Researcher: This site on a Veillonellaceae glutaredoxin mixes charged side chains, hydrophobic patches and exposed backbone. How does an antibody Fv satisfy all three?

The target is: MKLYVSHLCPECPPVLELIKEKGLNIPVVNITGSMPELKEFLHLRDTRPEFDSRRAGGYVGVPGLVTDEDTILFDEDLKKYLEAK

The starting design is: VH: EVQLVESGGGLVQPGGSLRLSCAASGLTLGDYAMSWVRQAPGKGLEWVSVFFRNGNTNNADSVKGRFTISRDNSKNTLYLQMNSLRAEDTAVYYCARERFRTSVDVWGQGTTVTVSS VL: DIQMTQSPSSLSASVGDRVTITCRASQSYFSLINWYQQKPGKAPKLLIYAASNLQSGVPSRFSGSGSGTDFTLTISSLQPEDFAIYYCQEDDLLNQTTTFGPGTKVDIK

Co-folded model of the target and the binder:
């Protein structure tokens, strides 16, 4: 699992809090923390079909979770996936 | 009314082992993340280990591989098994209840561990 | 581990003075600070959680503020019972760590 966030995104801290409260050890990428982190995220956002509606709508797509099954989840699907862990 | 009471501290030689206990009253341990925090004589506070609500645990790097935190829900008791003890493990050990953002709102009075030949 | 700093390491002040203690976290951007008071021979006591929230039962002369990497604890009017050591604690959501600052000793003149 890998989580993509931005420190400028108000929806991101609650997901990070959930991860912490459950003691999950998930690598976190802060896309607004450095250029390498942004480029890693942009590669996913530009190429993965899970981002199609977000690209079309002009949304960044964070918080975004890459699951162990190599799918990408957002919003309530993301939260439900983490709650089950 | 909420109380955490530590026990099991004492004098031990380097390389030895101790098991600390923390008996809780007025709260159910399973409802909270619970931790151990230590304080060496004349020094500051150091986080040691945490037992999360879901049963996951995490240890500070300084004690990884030597200390094991555990919980017995039927006895409402938290434990810290300390193996391969070193002089730098000498401290007062506090049992701690964690709340929002890892804030500790309930502390025990502590139990003293002394590691000395 | 996140390297915390806390300043000053000690201070002396008079009853009624406004006292400010500073805690600097690493450049995590996802950190918040909790503040504790510890009197000699006693367990620590939570004063402020998540930077600015006053813990129940704590006098209103204590307040916290800050964001990013710089956080402060303020005692608006120092009282004789405020002689203690004050610790900040960083909760770093990005690195999933928690660290205590080295402490600030407050002596009453």
């Amino acid at each position: 699992m890998k989580l993509y966030v931005s420190h400028l995104c108000p929806e991101c801290p609650p997901v990070l809090e959930l991860i912490k409260e459950k003691g999950l050890n998930i690598p976190v990428v802060n896309i607004t923390g450095s250029m390498p982190e942004l480029k890693e995220f942009l590669h996913l956002r530009d190429t993965r079909p899970e981002f199609d509606s977000r690209r079309a709508g002009g949304y960044v797509g964070v918080p975004g979770l890459v699951t162990d099954e190599d799918t990408i989840l957002f919003d309530e699907d993301l939260k439900k996936y983490l709650e089950a862990k | 009314e909420v109380q955490l009471v530590e026990s099991g501290g004492g004098l031990v030689q380097p390389g030895g082992s101790l098991r600390l206990s923390c008996a809780a009253s007025g709260l159910t341990l399973g409802d909270y993340a619970m931790s151990w925090v230590r304080q060496a004589p004349g020094k500051g506070l150091e986080w040691v280990s945490v037992f999360f609500r879901n049963g996951n645990t995490n240890n500070a790097d300084s004690v990884k591989g030597r200390f094991t935190i555990s919980r017995d829900n039927s006895k409402n008791t938290l434990y810290l098994q300390m193996n391969s003890l070193r002089a730098e493990d000498t401290a007062v050990y506090y049992c701690a209840r964690e709340r929002f953002r890892t804030s500790v709102d309930v502390w025990g009075q502590g139990t003293t561990v002394t590691v000395s030949s | 581990d996140i390297q915390m700093t806390q300043s000053p390491s000690s201070l002396s002040a008079s009853v009624g003075d406004r006292v400010t203690i500073t805690c600097r976290a690493s450049q995590s951007y996802f950190s918040l600070i909790n503040w504790y008071q510890q009197k000699p021979g006693k367990a620590p006591k939570l004063l402020i959680y998540a930077a600015s929230n006053l813990q129940s039962g704590v006098p209103s002369r204590f307040s916290g503020s800050g964001s990013g990497t710089d956080f402060t604890l303020t005692i608006s009017s120092l009282q004789p019972e405020d002689f203690a050591i004050y610790y900040c604690q960083e909760d770093d959501l990005l690195n999933q760590t928690t660290t205590f600052g080295p402490g600030t000793k407050v002596d009453i003149k």

Modeller: Every structure and binding effect here is a prediction, not a measurement. H: and L: mark the binder's heavy and light chains, numbered sequentially, and unprefixed residues are the target's. Each trial is compared with the template, the best design so far.

Researcher: With arginine in place of L:Gln96, would the binder do better or worse?

Modeller: Worse than the template, as predicted. In CDR-L3, the glutamine hydrogen-bonds to the backbone of target Leu24. Arginine can donate hydrogen bonds too, but the variant has no reliable placement, so its broad guanidinium group may fit poorly.

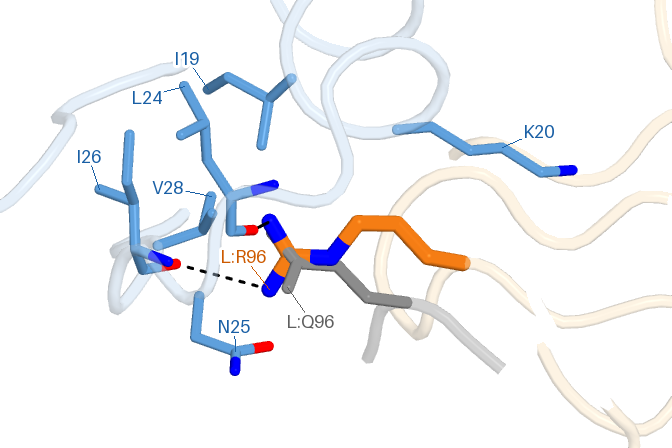
Arginine in place of L:Gln96 near target Lys20 and Leu24, with the old side chain gray, the new orange and the target blue. In every panel, a dashed line is a polar contact in that particular model; only those that persist from model to model count as bonds in the text.

Researcher: How do glutamine in place of H:Asn56 and isoleucines in place of H:Thr102 and L:Leu94 rank?

Modeller: The template is predicted to bind far more strongly. Its H:Asn56 hydrogen-bonds to the backbone of Lys22 and Gly23, H:Thr102 grazes Lys20, and L:Leu94 rests on Val28. A longer amide might overshoot that backbone, but the variant's pose is uncertain and no swap is isolated.

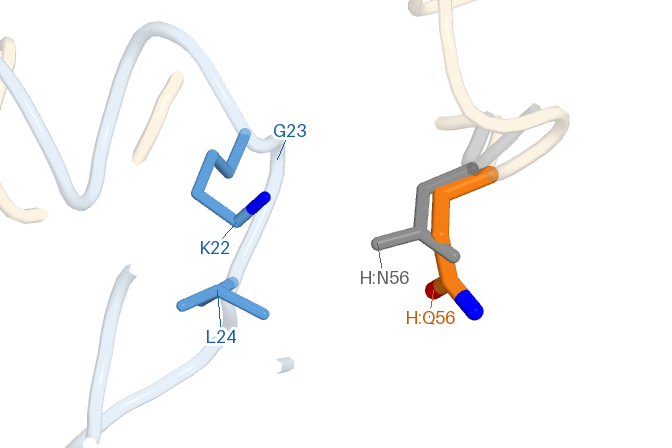
Glutamine in place of H:Asn56, overlaid on the template's pose near target Lys22 and Gly23.

Researcher: Are aspartate in place of L:Leu94 and isoleucine in place of L:Thr97 harmful or helpful?

Modeller: Harmful, apparently, and the modelled pose is doubtful. Aspartate probably suits hydrophobic Val28 less than leucine does. L:Thr97 bonds to Lys20 through its backbone, which isoleucine could in principle also do, though neither swap is tested alone.

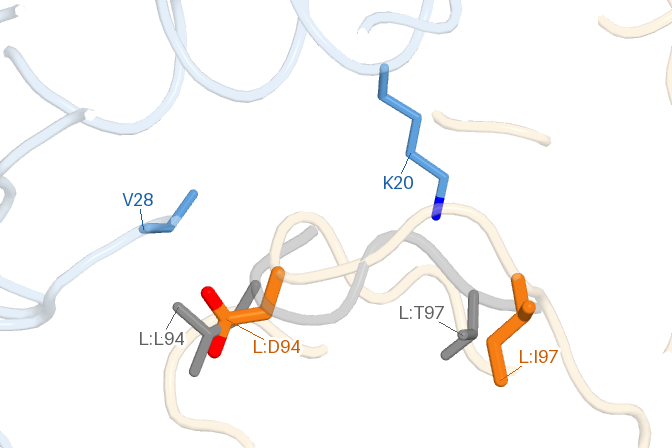
Aspartate in place of L:Leu94 and isoleucine in place of L:Thr97, near target Val28 and Lys20.

Researcher: Do isoleucine in place of H:Phe100, phenylalanine in place of L:Leu93 and methionine in place of L:Thr98 harm or help the complex?

Modeller: They are predicted to harm it greatly. H:Phe100 lies against Glu17, L:Leu93 nestles among Leu16, Glu17 and Lys20 on the target's helix, and L:Thr98 brushes Lys20. All the replacements are hydrophobic, so shape may be the problem, but no trustworthy pose shows where.

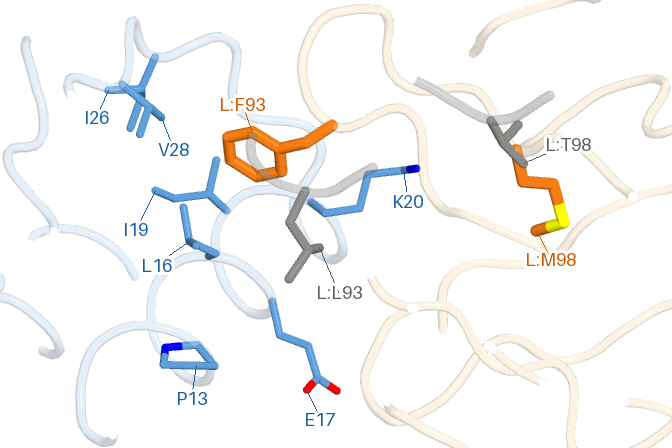
Phenylalanine in place of L:Leu93 and methionine in place of L:Thr98, near target Leu16, Glu17 and Lys20.

Researcher: What follows for engagement from threonine in place of H:Asn56, arginine in place of L:Leu93 and glutamine in place of L:Thr97?

Modeller: Probably far weaker engagement, with no settled pose. Threonine may fall short of the backbone that asparagine reaches, and arginine brings positive charge to leucine's seat beside Lys20. The L:Thr97 backbone bond could also shift, so blame is unclear.

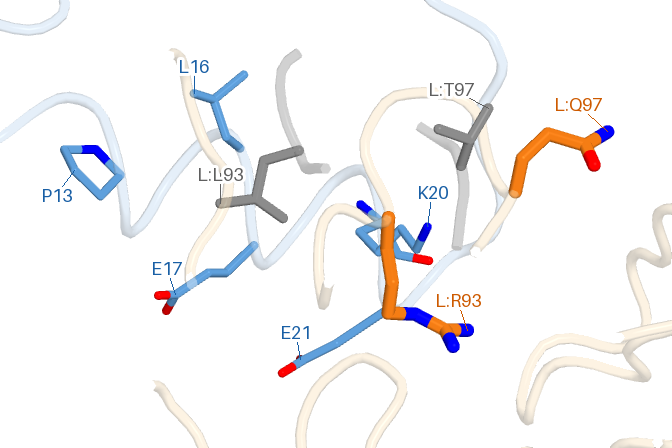
Arginine in place of L:Leu93 and glutamine in place of L:Thr97, overlaid on the template's pose near target Leu16, Glu17 and Lys20.

Researcher: Would glycine in place of H:Arg99 and phenylalanine in place of H:Val104 bind better or worse?

Modeller: Better, by prediction, and this becomes the template. Neither CDR-H3 position touches the target steadily before or after, so their contacts don't explain it. The pair may alter the loop's shape.

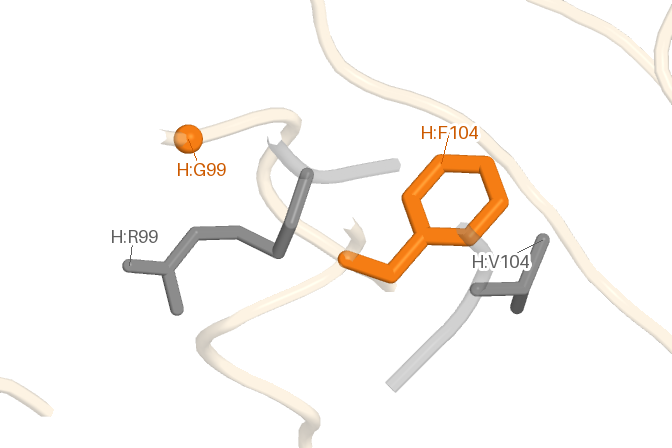
Glycine in place of H:Arg99 and phenylalanine in place of H:Val104, with no target residue close enough to draw.

Researcher: Which binds more strongly, the template or methionine in place of L:Phe30?

Modeller: The template, by a wide predicted margin. This CDR-L1 ring covers Val5, Ser6, His7, Leu16 and Asn30, while the methionine variant finds no dependable position. A slim, flexible chain probably cannot replace that broad, rigid face.

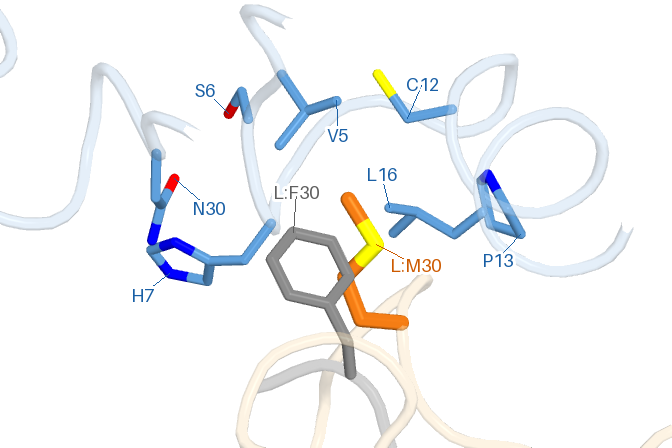
Methionine in place of L:Phe30, near target Val5, Ser6, His7, Leu16 and Asn30.

Researcher: Is aspartate in place of L:Leu93 harmful or helpful?

Modeller: Very harmful, the prediction suggests, and the docking becomes uncertain. Leucine packs against Leu16, Glu17 and Lys20. Aspartate might pair with the lysine, but it offers less nonpolar surface and brings negative charge near Glu17. I infer that this seat needs close hydrophobic packing.

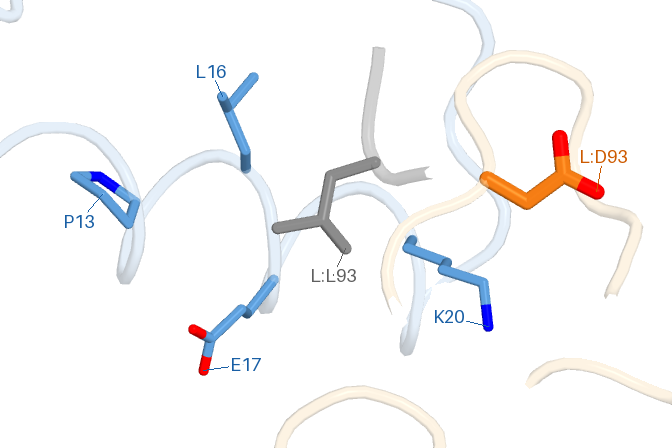
Aspartate in place of L:Leu93, overlaid on the template's pose near target Leu16, Glu17 and Lys20.

Researcher: Does glutamate in place of H:Asn54 harm or help the complex?

Modeller: It is predicted to help, and is carried forward. This CDR-H2 position trades hydrogen bonds with the backbone of Lys22 and Gly23 for a salt bridge to Lys22, plausibly a useful charge match. Elsewhere, H:Asn56 bonds to the Lys22 backbone, the L:Asp92 backbone bonds to Lys20, and L:Leu93 shifts from Lys20 toward Pro13. H:Arg101 loses a salt bridge to Glu17.

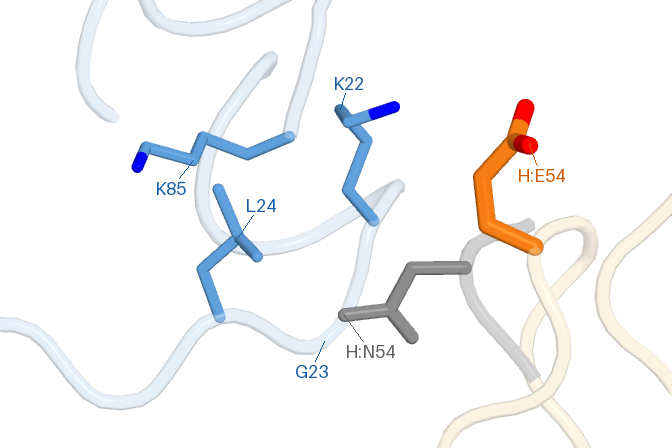
Glutamate in place of H:Asn54, near target Lys22 and Gly23.

Researcher: What is the consequence of asparagine in place of H:Glu54, with lysines in place of H:Arg101 and L:Gln96?

Modeller: Probably stronger engagement, giving a new template. H:Asn54 gives up the salt bridge and recovers its backbone bonds. H:Lys101 bridges to Glu17, where arginine only packed. L:Lys96 keeps the Leu24 bond and extends its packing from Gly23 to Ile19 and Lys20, so charge alone seems not to explain arginine's earlier result there.

H:Arg53 also gains packing and a backbone bond with Glu21, and H:Phe52 reaches Lys20, while H:Asn56 and H:Phe100 lose contacts. No swap earns the credit alone.

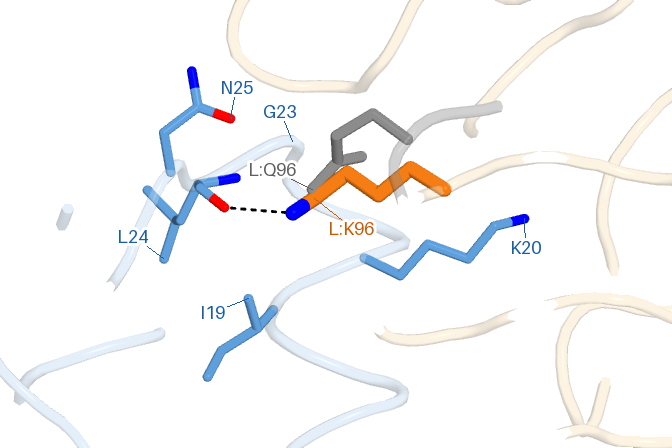
Lysine in place of L:Gln96, near target Ile19, Lys20, Gly23 and Leu24.

Researcher: Would asparagine in place of H:Arg53 and valine in place of L:Leu32 bind better or worse?

Modeller: Far worse, as modelled. The arginine packs on Glu21 and Lys22 and forms salt bridges with Glu21 and Glu83, whereas asparagine only skims Glu21 and Lys22. Valine nearly loses leucine's contact with Glu17, and H:Asn54 loses a backbone bond to Lys22. Both replacements may be too short.

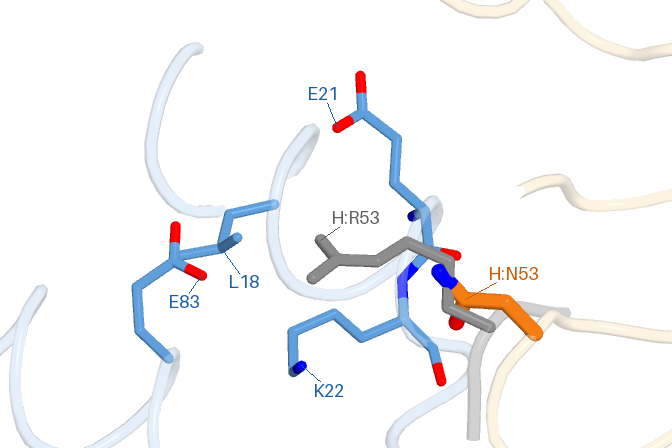
Asparagine in place of H:Arg53, near target Glu21, Lys22 and Glu83.

Researcher: Where does alanine in place of H:Arg53 rank?

Modeller: The template is expected to bind much more strongly. Alanine loses both salt bridges and the backbone bond to Glu21, hardly reaching the helix. This lone swap suggests that arginine's length and charge outweigh any repulsion from nearby Lys22.

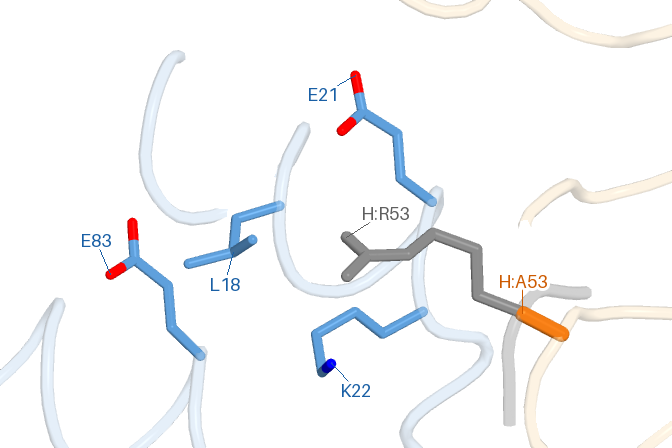
Alanine in place of H:Arg53, near target Glu21, Lys22 and Glu83.

Researcher: Are phenylalanine in place of L:Tyr29 and valine in place of L:Asp91 harmful or helpful?

Modeller: Neither, apparently: predicted binding is about the same, and the template stays. Either ring packs on His7. Valine still touches Lys20 but lacks aspartate's salt bridge. That bridge and the tyrosine hydroxyl look dispensable, unless the swaps offset each other.

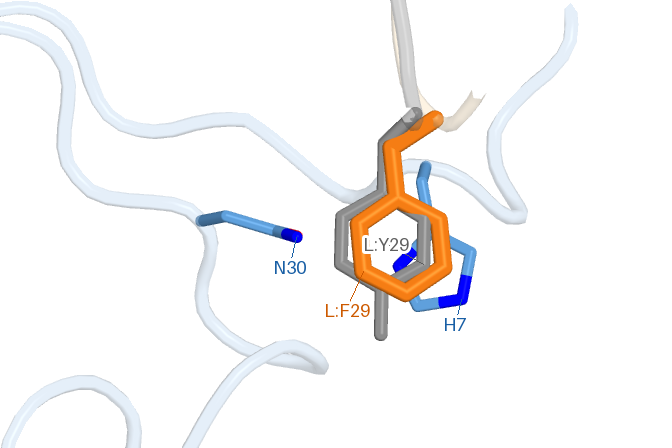
Phenylalanine in place of L:Tyr29, near target His7 and Asn30.

Researcher: Do serine in place of H:Arg53 and asparagine in place of L:Tyr29 harm or help the complex?

Modeller: The predicted harm is large, and no credible pose emerges. Serine lacks the reach and charge to pair with Glu21 and Glu83, which could suffice. Removing the ring from His7 may add to it.

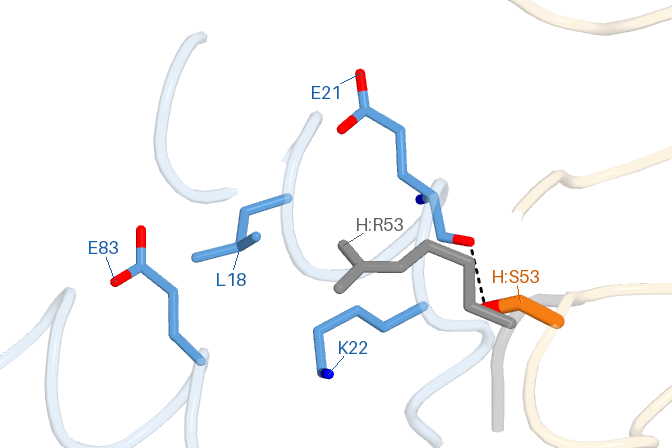
Serine in place of H:Arg53, near target Glu21 and Glu83.

Researcher: What happens to engagement with histidine in place of H:Arg53 and alanine in place of L:Leu93?

Modeller: It probably weakens greatly, and the placement is unresolved. Histidine is short and mostly neutral, a poor partner for two glutamates. Alanine offers little to Leu16, Glu17 and Lys20. Either loss could be responsible.

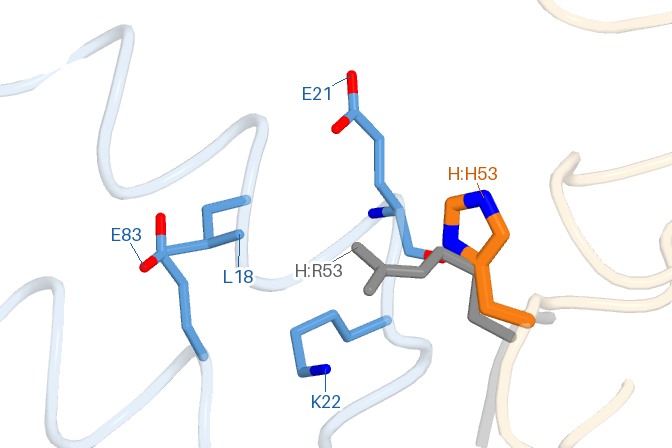
Histidine in place of H:Arg53, near target Glu21 and Glu83.

Researcher: Would methionine in place of H:Phe52 and phenylalanine in place of H:Arg53 bind better or worse?

Modeller: Much worse, in a prediction with no firm pose. Methionine replaces a ring lying over Lys20, Lys22 and Gly23. Phenylalanine has bulk but cannot form arginine's salt bridges, so methionine's share is unknown.

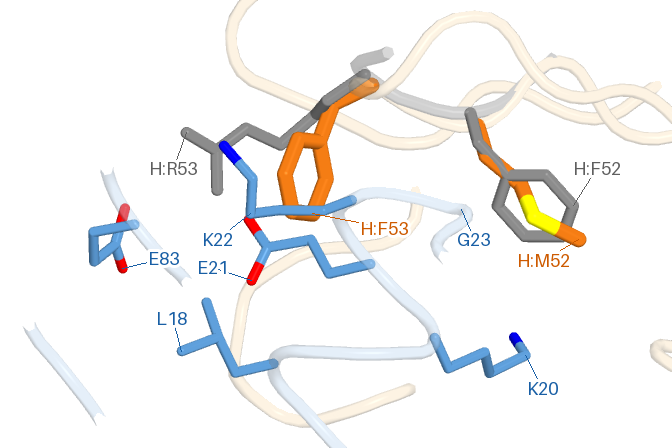
Methionine in place of H:Phe52 and phenylalanine in place of H:Arg53, overlaid on the template's pose near target Lys20 to Gly23 and Glu83.

Researcher: How do arginine in place of L:Phe30, glutamate in place of L:Asp91 and isoleucine in place of L:Leu93 rank?

Modeller: The template is predicted to be far stronger, and the variant's contacts are unreliable. Arginine puts charge where the ring covers Val5 and Leu16, a plausible culprit. Glutamate lengthens the partner of Lys20 and isoleucine branches differently against the helix, but their effects are inseparable.

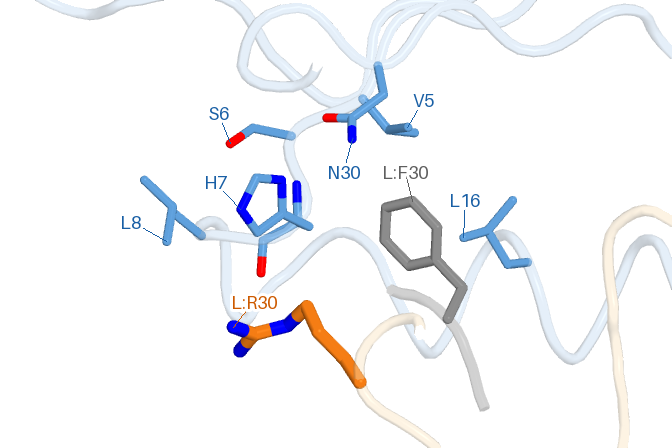
Arginine in place of L:Phe30, overlaid on the template's pose near target Val5, His7 and Leu16.

Researcher: Which design is best overall?

Modeller: The one carrying H:Gly99, H:Lys101, H:Phe104 and L:Lys96, with H:Asn54 restored. It is predicted to bind far better than the start, with a confidently modelled interface.

Its sequence is: VH: EVQLVESGGGLVQPGGSLRLSCAASGLTLGDYAMSWVRQAPGKGLEWVSVFFRNGNTNNADSVKGRFTISRDNSKNTLYLQMNSLRAEDTAVYYCAREGFKTSFDVWGQGTTVTVSS VL: DIQMTQSPSSLSASVGDRVTITCRASQSYFSLINWYQQKPGKAPKLLIYAASNLQSGVPSRFSGSGSGTDFTLTISSLQPEDFAIYYCQEDDLLNKTTTFGPGTKVDIK

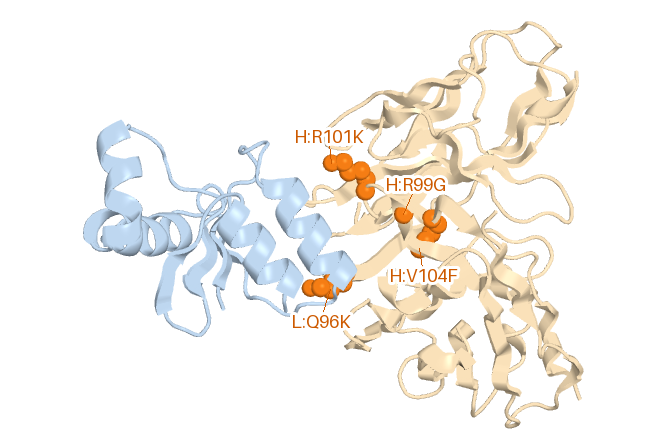
The final complex, with the target pale blue, the binder pale orange and side chains that differ from the start as orange spheres.

Researcher: What does this target want from a binder?

Modeller: The predictions most clearly favor a long cation at H:Arg53 for Glu21 and Glu83, an aromatic face at L:Phe30 over Val5, His7 and Leu16, and a fitted hydrophobe at L:Leu93 against the helix. With less direct evidence, they favor H:Lys101 pairing with Glu17, and H:Asn54, H:Asn56 and L:Lys96 bonding to the backbone from Lys22 to Leu24. Glutamate also suits H:54 in an earlier template, while L:Tyr29 and L:Asp91 appear to allow some change.

They argue against short or neutral residues at H:53, losing the ring at L:30, charge at L:93 and arginine at L:96.